# A nanobody against a zinc ribbon domain-containing protein

The target is a zinc ribbon domain-containing protein from a Phycisphaerales bacterium, possibly just one domain of it.

Target sequence: MQSNDPKLVKERIITSASTRDDAAQIIYGLHIRGVRSSEIENEQKIPYTQIPGAKPPRFLILIDSDSEIQWQIAQDSIESIWDAILEQHPRAVTPSGHCSFCGYDVERLPRPTICPECGINVDSIEARRVMRERRL

Starting nanobody, numbered sequentially along the chain: QVQLQESGGGLVQAGGSLRLSCAASGSISSSDPMGWYRQAPGKQRELVAVIMGSVLDYADSVKGRFTISRDNAKNTVYLQMDSLRPEDTAVYYCNAHDKDNLDDSYWGQGTQVTVSS

Predicted complex (target, then binder):
């Protein structure tokens, strides 16, 4: 039987989500890869990023098992699952090639691009999540 | 109870295109995930493409060549297959889940796709 010890719950957090729809997408994406997961409310407001102005996500996504194999599959899959959710936000960059957070022109910088003005990796899942959440 | 009916399979030359359809009947909504799997002779069934709400996801082997879409008014999911290759030859199965109970899954009977060289 799975323990409800808060320490054991924290060890099973694979990602988080700011909406119920995103949580459902993540849980389905893990399910089709053979990994069972659940959402819980993020009552302690654990952040997913240090990007200034980002809000704590509403939900935490837990892997239901303490299986090391399922954990490894989840870790190997989670970026691809997020890439599908974030398809309309492939970078945290404006159409004109400027960093979406500070406006610095990053058009000619090599990828992955860490914006030299604000330090944000505009290609990261975290930056893309913040951009998408601003539209929520 | 959900029933799935696939159509649109057939024989096509490499480089060609086919469009598969999967009509769903029963209690299913646009929030319930649907998708396509395929099984080639002697291989295990593998994921091809899935759609849940507005989010689409693809197997790496078909990304850029296949497009999944959904017509919610007809309760029908489509798989547009372009730039077909002989290795795409398989029986293609439609699949659906209840979004609130993913262990409840439904499968169509399958439609054969054969890509000749």
């Amino acid at each position: 039987m799975q323990s409800n010890d808060p320490k054991l719950v924290k060890e099973r957090i694979i990602t988080s989500a700011s909406t119920r729809d995103d949580a459902a997408q993540i849980i389905y994406g893990l399910h089709i890869r053979g990994v069972r997961s659940s959402e819980i409310e993020n009552e302690q407001k654990i952040p997913y990023t240090q990007i200034p102005g980002a809000k704590p996500p509403r939900f935490l996504i837990l892997i239901d098992s303490d299986s090391e194999i399922q954990w490894q599959i989840a870790q190997d899959s989670i970026e691809s699952i997020w890439d599908a959710i974030l398809e309309q936000h492939p970078r945290a960059v404006t159409p004109s090639g400027h960093c979406s957070f500070c406006g610095y022109d990053v058009e000619r910088l090599p990828r992955p691009t860490i914006c030299p003005e604000c330090g944000i990796n505009v290609d990261s899942i975290e930056a893309r999540r913040v951009m998408r959440e601003r539209r929520l | 109870q959900v029933q799935l009916q696939e159509s649109g399979g057939g024989l096509v030359q490499a480089g060609g295109s086919l469009r598969l359809s999967c009509a769903a009947s029963g209690s299913i909504s646009s929030s319930d995930p649907m998708g396509w799997y395929r099984q080639a002779p002697g291989k295990q069934r593998e994921l091809v493409a899935v759609i849940m709400g507005s989010v689409l996801d693809y197997a790496d082997s078909v990304k850029g060549r296949f497009t999944i879409s959904r017509d919610n008014a007809k309760n029908t999911v489509y798989l547009q297959m372009d730039s077909l290759r002989p290795e795409d030859t398989a029986v293609y199965y439609c699949n659906a889940h209840d979004k609130d109970n993913l262990d409840d899954s439904y499968w169509g009977q399958g439609t054969q796709v054969t890509v000749s060289s």

All structures and effects described here come from computation, and none has been measured in an experiment.

## The loops facing the target's Tyr28 and Ala84

Trial 1 swaps the nanobody's proline 33 to isoleucine and methionine 52 to lysine, and computed binding goes down sharply. In the starting design, Pro33 in CDR1 rests against the target's Tyr28. Met52 in CDR2 lies along Ala24, Gln25 and Tyr28 of the same target helix, and its backbone forms a hydrogen bond with Gln25. The variant cannot be placed reliably on the target, so there are no new contacts to read. A charge on this largely nonpolar surface could be costly, as could losing proline's rigidity, but the trial cannot separate the two.

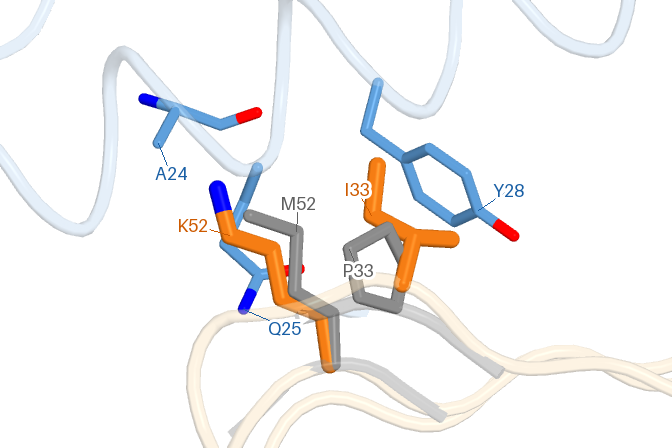
Proline 33 to isoleucine and methionine 52 to lysine, overlaid on the earlier pose beside the target's Ala24, Gln25 and Tyr28, with old side chains gray, new ones orange and target residues blue. Each close-up shows one of several predicted models, with close polar atoms joined by dashes; a bond that most other predictions lack is treated as absent in the text.

Trial 2 changes leucine 56 to threonine in CDR2, and the predicted effect is strongly negative. Leu56 only grazes the target's Ala84, yet with threonine the model no longer settles on a binding mode. So marginal a contact does not explain so large a loss.

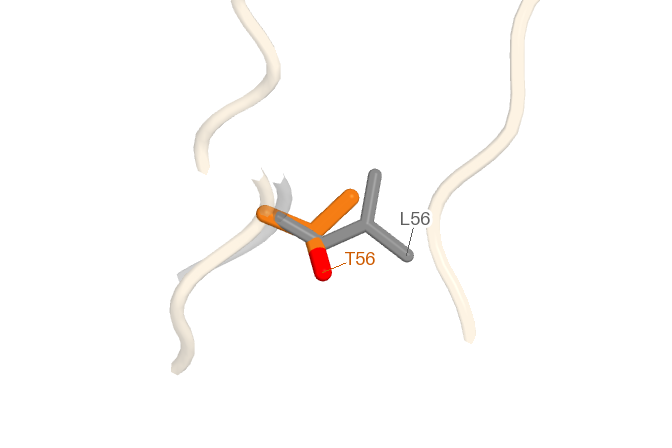
Leucine 56 to threonine, overlaid on the earlier pose, with no target residue near enough to draw.

Trial 3 combines leucine 56 to phenylalanine with leucine 102 to methionine, and the variant ranks much lower. Of the two, Leu102 in CDR3 has far more to do at the interface: it nestles against the target's Ile27, Tyr28 and His31, with a backbone hydrogen bond to His31. A flexible methionine might fill that spot less snugly than a branched leucine. However, the variant has no trustworthy placement, and the previous trial shows that a change at 56 can be enough by itself.

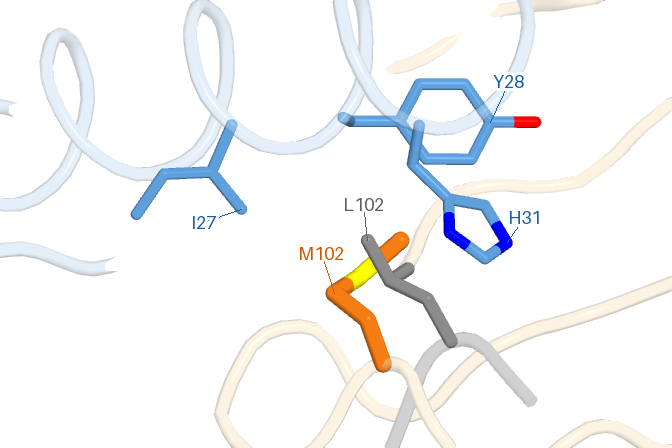
Leucine 102 to methionine, with the target's Ile27, Tyr28 and His31.

In trial 4, proline 33 goes to serine and valine 55 to isoleucine, giving what is expected to be a much weaker binder. The nanobody's Val55 spans two target helices, touching Gln25 on one and Ala84 and Ile85 on the other. Isoleucine adds a carbon where room may be short, while serine replaces the nonpolar ring that met Tyr28 with a small polar group. The modelled complex is too uncertain to show which matters.

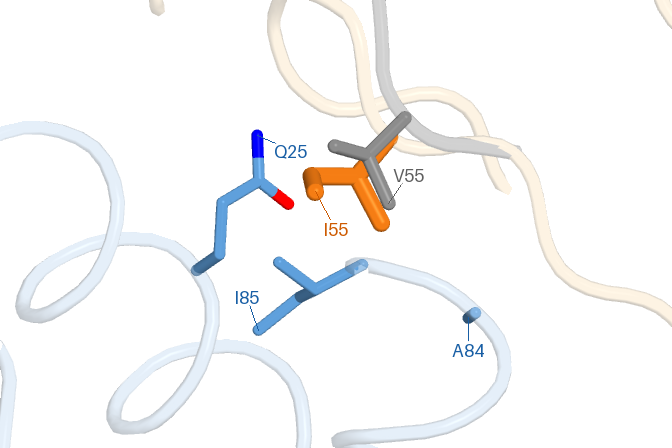
Valine 55 to isoleucine, overlaid on the earlier pose, with the target's Gln25, Ala84 and Ile85.

Trial 5 alters two neighbors in CDR1, proline 33 to alanine and methionine 34 to arginine. Computed binding falls steeply. Pro33 had a clear contact with the target's Tyr28 and Met34 only a faint one, and the variant gives no dependable arrangement to compare. Residue 34 usually points into the core of an antibody domain, so arginine may disturb the nanobody itself, though the lost proline could equally be responsible.

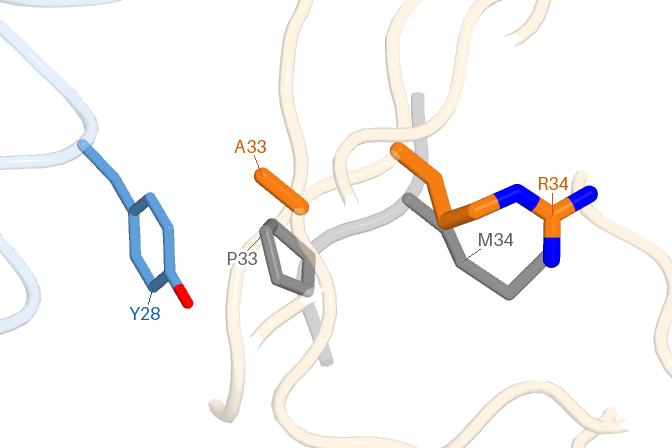
Proline 33 to alanine and methionine 34 to arginine, with the target's Tyr28.

Trial 6 makes a single swap, methionine 52 to aspartate, which is expected to hurt a great deal. Where methionine covered the target's Ala24, Gln25 and Tyr28, aspartate leaves the nanobody without a convincing fit. A short carboxylate offers little nonpolar surface and is costly to strip of water, and none of those target residues has a positive charge to compensate. That is the likely reason, and here no second swap clouds it.

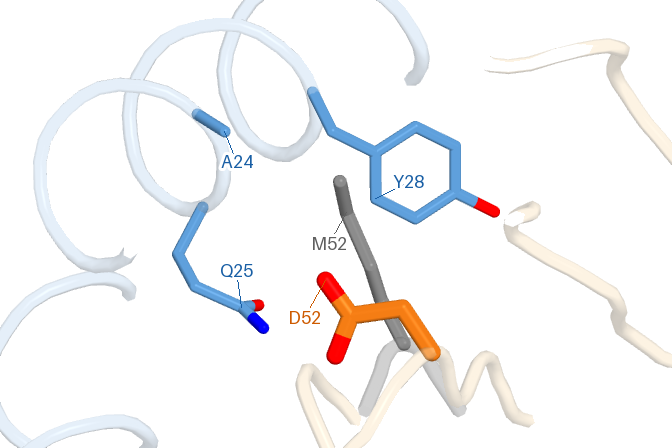
Methionine 52 to aspartate, overlaid on the earlier pose, with the target's Ala24, Gln25 and Tyr28.

## CDR2 along the helix from Ala24 to Ile32

Trial 7 takes the nanobody's valine 50 to asparagine, and the design ranks lower. Valine sits against the target's Tyr28 and Ile32. Asparagine keeps those contacts and adds a hydrogen bond to Tyr28, which might look like a gain. Presumably the bond does not repay the cost of taking an amide out of water and setting it beside an isoleucine. The starting sequence is still the working design.

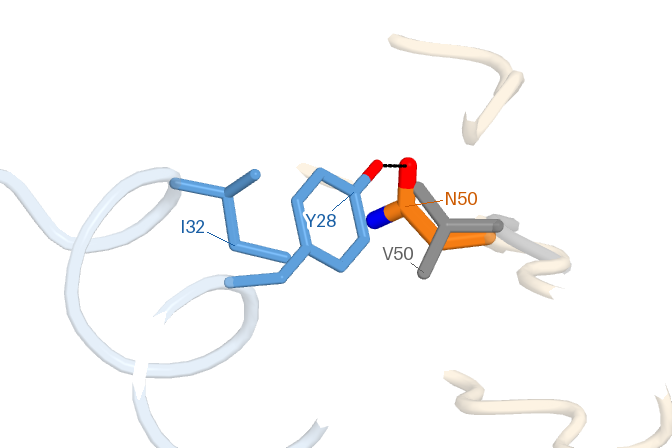
Valine 50 to asparagine, with the target's Tyr28 and Ile32.

With trial 8, glycine 53 to asparagine, computed binding is essentially unchanged. The nanobody's Gly53 just brushes the target's Gln25, and asparagine does no more. There seems to be room for a side chain here but little for it to hold, and the swap is not kept.

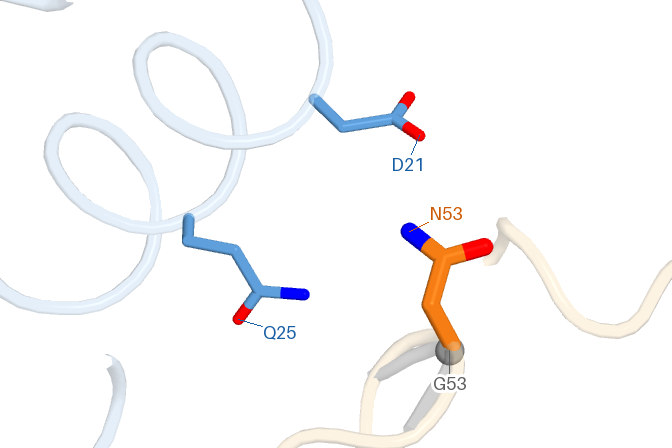
Glycine 53 to asparagine, with the target's Asp21 and Gln25.

Trial 9 tries glycine 53 to serine and ranks about level with the working design. Serine has the same glancing contact with the target's Gln25. Two polar side chains making so little difference suggests that this position lies at the rim, mostly in solvent. Glycine stays in place.

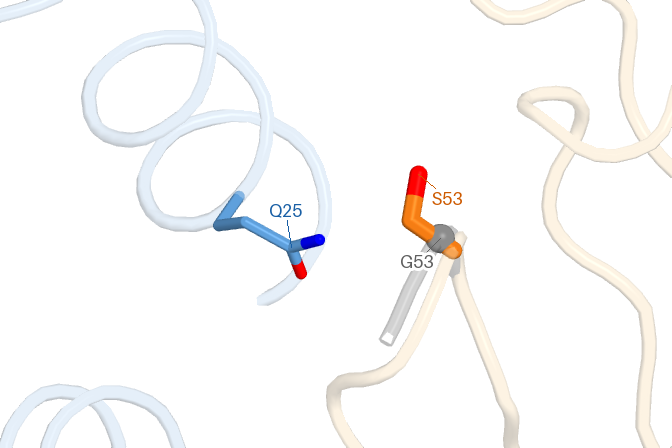
Glycine 53 to serine, with the target's Gln25.

Trial 10 swaps methionine 52 to phenylalanine, and computed binding goes up by a large margin. The partners do not change: Phe52 lies on the target's Ala24, Gln25 and Tyr28 and keeps the backbone hydrogen bond to Gln25. The gain therefore probably comes from the quality of the fit. A flat, rigid ring can cover the surface beside little Ala24 and meet the ring of Tyr28 while giving up less freedom than methionine does. This variant becomes the working design.

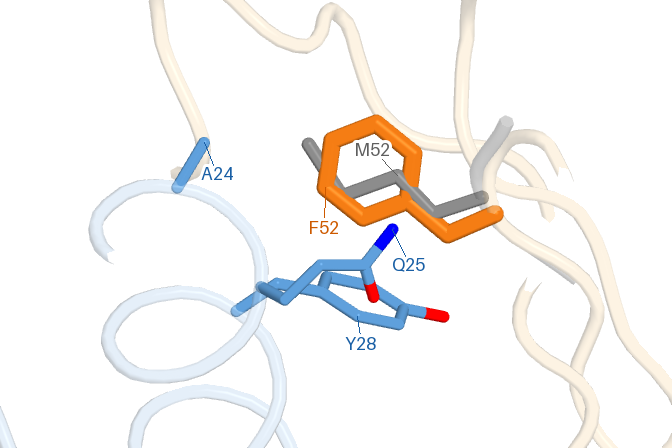
Methionine 52 to phenylalanine, with the target's Ala24, Gln25 and Tyr28.

## CDR2 between the two target helices

Trial 11 pairs glycine 53 to asparagine with aspartate 57 to methionine, and the result is expected to be a stronger binder. The nanobody's Asp57 formed a salt bridge with the target's Arg33 and touched Ala84. Met57 gives up these contacts and settles against Gly29, where the absence of a side chain leaves space on the helix. Over in CDR3, His97 gains a contact with the target's His31, while Asn53 still only skims Gln25.

Since asparagine at 53 made no difference earlier, methionine is the likelier source of the gain, although it is never tested alone. A surface salt bridge competes with water and may be worth less than nonpolar cover over Gly29. Both swaps join Phe52 in the working design.

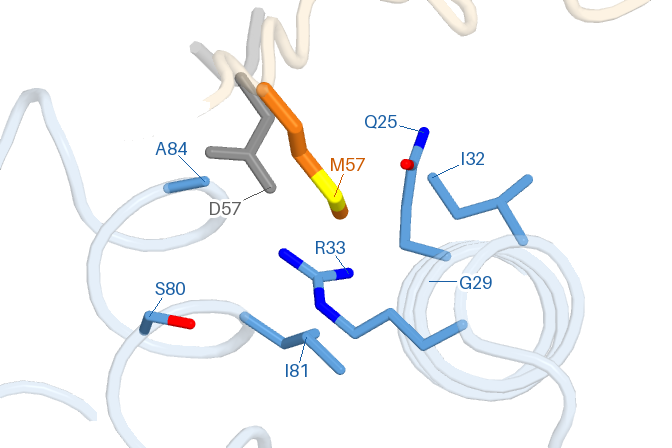
Aspartate 57 to methionine, with the target's Gln25, Gly29, Ile32, Arg33, Ser80, Ile81 and Ala84.

Trial 12 changes valine 55 to arginine, and the predicted effect is large and negative. Valine fitted among the target's Gln25, Ala84 and Ile85, whereas the arginine variant has no well-defined position on the target. A long, charged side chain is probably a poor match for this compact and mostly nonpolar site, even with the target's Asp21 and Asp22 nearby.

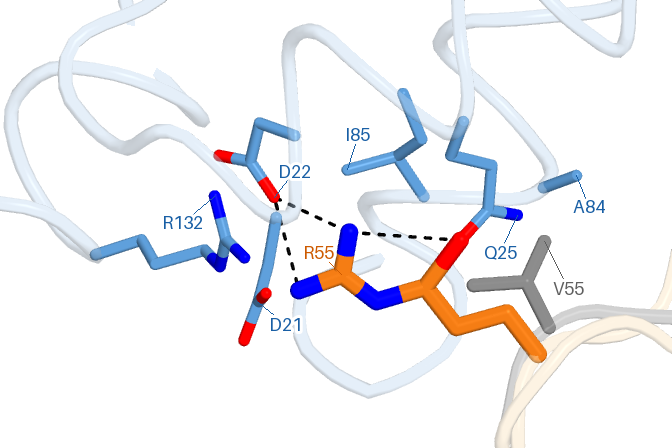
Valine 55 to arginine, with the target's Asp21, Asp22, Gln25, Ala84, Ile85 and Arg132.

In trial 13, leucine 56 becomes isoleucine, and the predicted effect is neutral. Either side chain makes only a passing contact with the target's Ala84. Isoleucine branches at the same carbon as threonine, so branching alone is unlikely to account for trial 2, though the working design has changed since then. Leucine is retained.

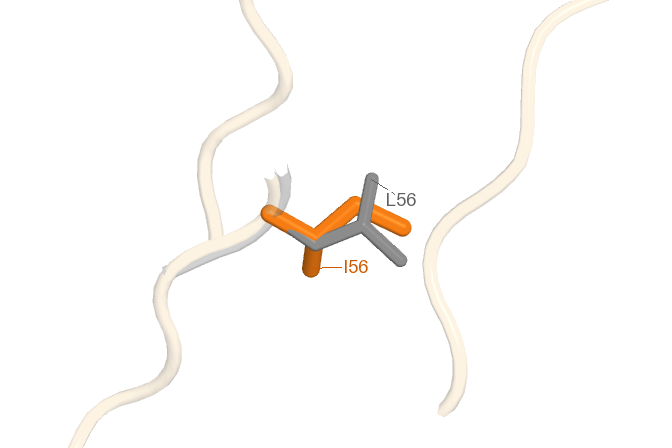
Leucine 56 to isoleucine, with no target residue near enough to draw.

## The surroundings of Tyr28 and the edge near Ala84

Trial 14 swaps both phenylalanine 52 and histidine 97 to aspartate, and the variant ranks far below the working design. Phe52 covered the target's Ala24, Gln25 and Tyr28, and His97 leaned on Tyr28 and His31. Two rings next to the same tyrosine are thus replaced by negative charges, and no credible complex emerges. Aspartate at 52 was already enough to do this in trial 6, so we learn little about position 97 itself.

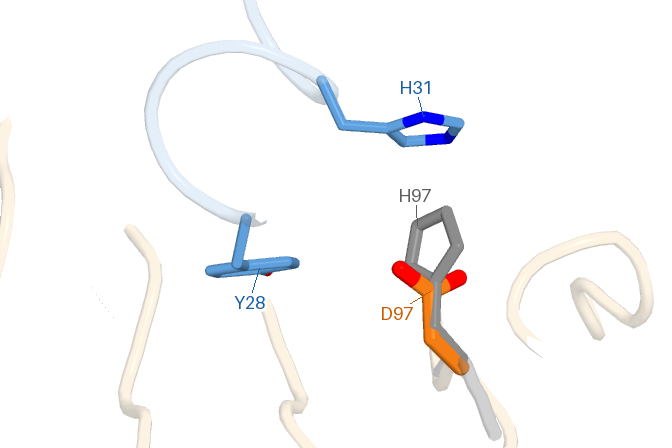
Histidine 97 to aspartate, overlaid on the earlier pose, with the target's Tyr28 and His31.

Trial 15 makes two conservative swaps, phenylalanine 52 to tyrosine and valine 55 to leucine. Computed binding goes down markedly, although the complex can still be read. Tyr52 keeps the same neighbors on the target but loses the backbone hydrogen bond to Gln25. Leu55 now makes a backbone bond to Gln25 and still touches that residue and Ala84, but no longer Ile85. The nanobody's Ser54 also gains a hydrogen bond to Gln25.

The changes spread further. Met57 moves from the target's Gly29 to Ile81, framework Leu47 loses the target's Ile32, and His97 loses His31. It looks as though the added bulk shifts CDR2 and loosens the fit along the helix, which the new hydrogen bonds do not make up for. Either swap could be the cause.

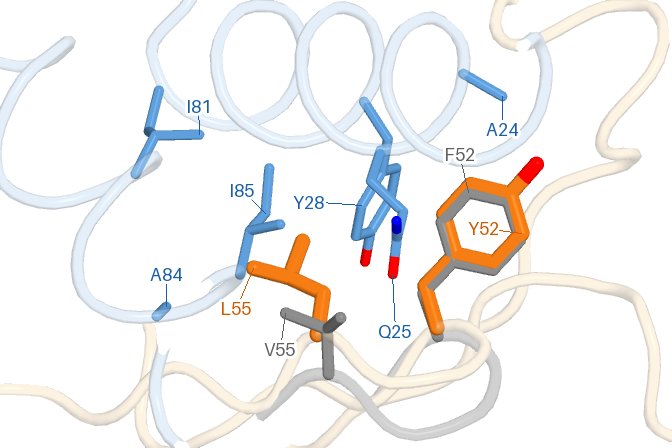
Phenylalanine 52 to tyrosine and valine 55 to leucine, with the target's Ala24, Gln25, Tyr28, Ile81, Ala84 and Ile85.

Trial 16 takes proline 33 to phenylalanine and valine 50 to methionine, a pair expected to hurt badly. Both original residues press against the target's Tyr28, and Val50 also meets Ile32. The replacements are nonpolar but larger, and the model cannot seat the variant with any certainty. Crowding around the tyrosine is a reasonable guess, but it cannot be pinned on either swap.

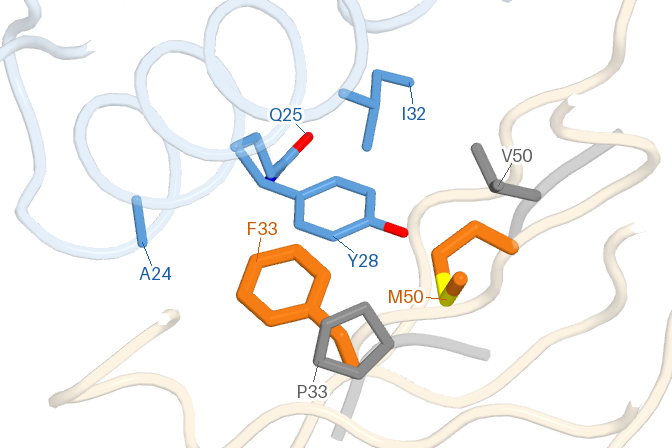
Proline 33 to phenylalanine and valine 50 to methionine, with the target's Ala24, Gln25, Tyr28 and Ile32.

Trial 17 trims leucine 56 to alanine, and computed binding holds roughly steady. Alanine keeps the faint contact with the target's Ala84, and the nanobody's His97 loses its contact with His31 at no evident cost. Leucine's bulk seems dispensable, which leaves the threonine result unexplained. The swap is not carried forward.

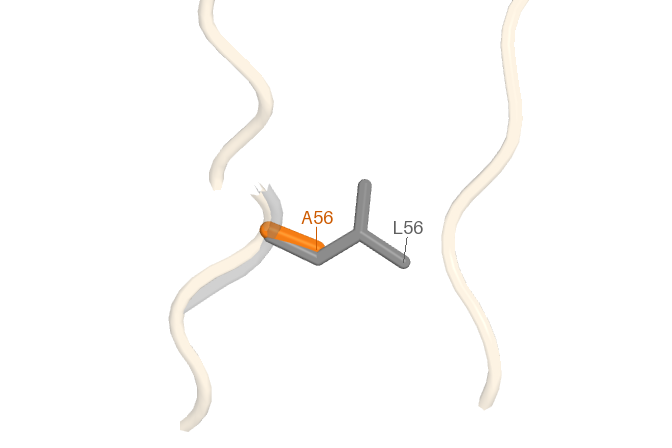
Leucine 56 to alanine, with no target residue near enough to draw.

## What the target wants from a binder

The best design overall is the one from trial 11, carrying methionine 52 to phenylalanine, glycine 53 to asparagine and aspartate 57 to methionine. It ranks far higher than the start, and its interface is predicted with confidence.

Final nanobody: QVQLQESGGGLVQAGGSLRLSCAASGSISSSDPMGWYRQAPGKQRELVAVIFNSVLMYADSVKGRFTISRDNAKNTVYLQMDSLRPEDTAVYYCNAHDKDNLDDSYWGQGTQVTVSS

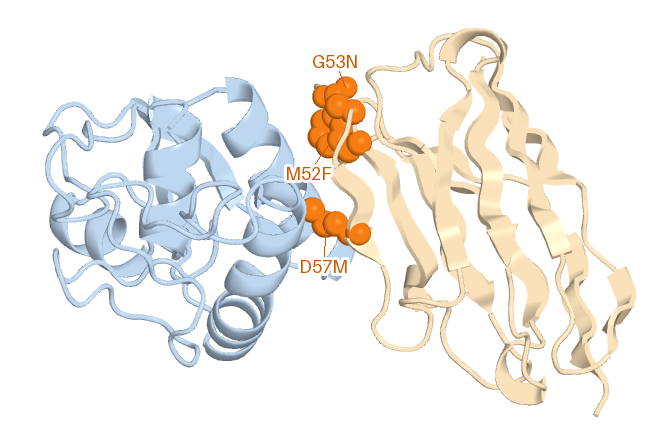
The whole final complex, with the target pale blue, the nanobody pale orange and the side chains that differ from the start as orange spheres.

The predictions favor close, mostly nonpolar cover of the target helix around Tyr28, which is met by the nanobody's Pro33, Val50, Phe52, His97 and Leu102. The clearest preference is for phenylalanine at 52, over the target's Ala24, Gln25 and Tyr28. Small nonpolar residues appear to suit position 50, which joins Leu47 against the target's Ile32, and position 55, which reaches Ala84 and Ile85. At 57, the favored design has methionine on the target's Gly29 in place of a salt bridge to Arg33.

The polar anchors that persist are backbone hydrogen bonds from Phe52 to the target's Gln25 and from Leu102 to His31, along with an untested salt bridge from Asp103 to the target's Arg36. Pro33, His97 and Leu102 are sensible to keep, though each is only ever changed alongside another residue. Position 53 accepts small polar side chains, and 56 accepts isoleucine or alanine.

The predictions argue against aspartate at 52, arginine at 55, asparagine at 50 and threonine at 56. They also discourage enlarging 33 and 50 together, or going beyond phenylalanine and valine at 52 and 55 together. On this surface, an extra hydrogen bond is not expected to compensate for a poorer nonpolar fit.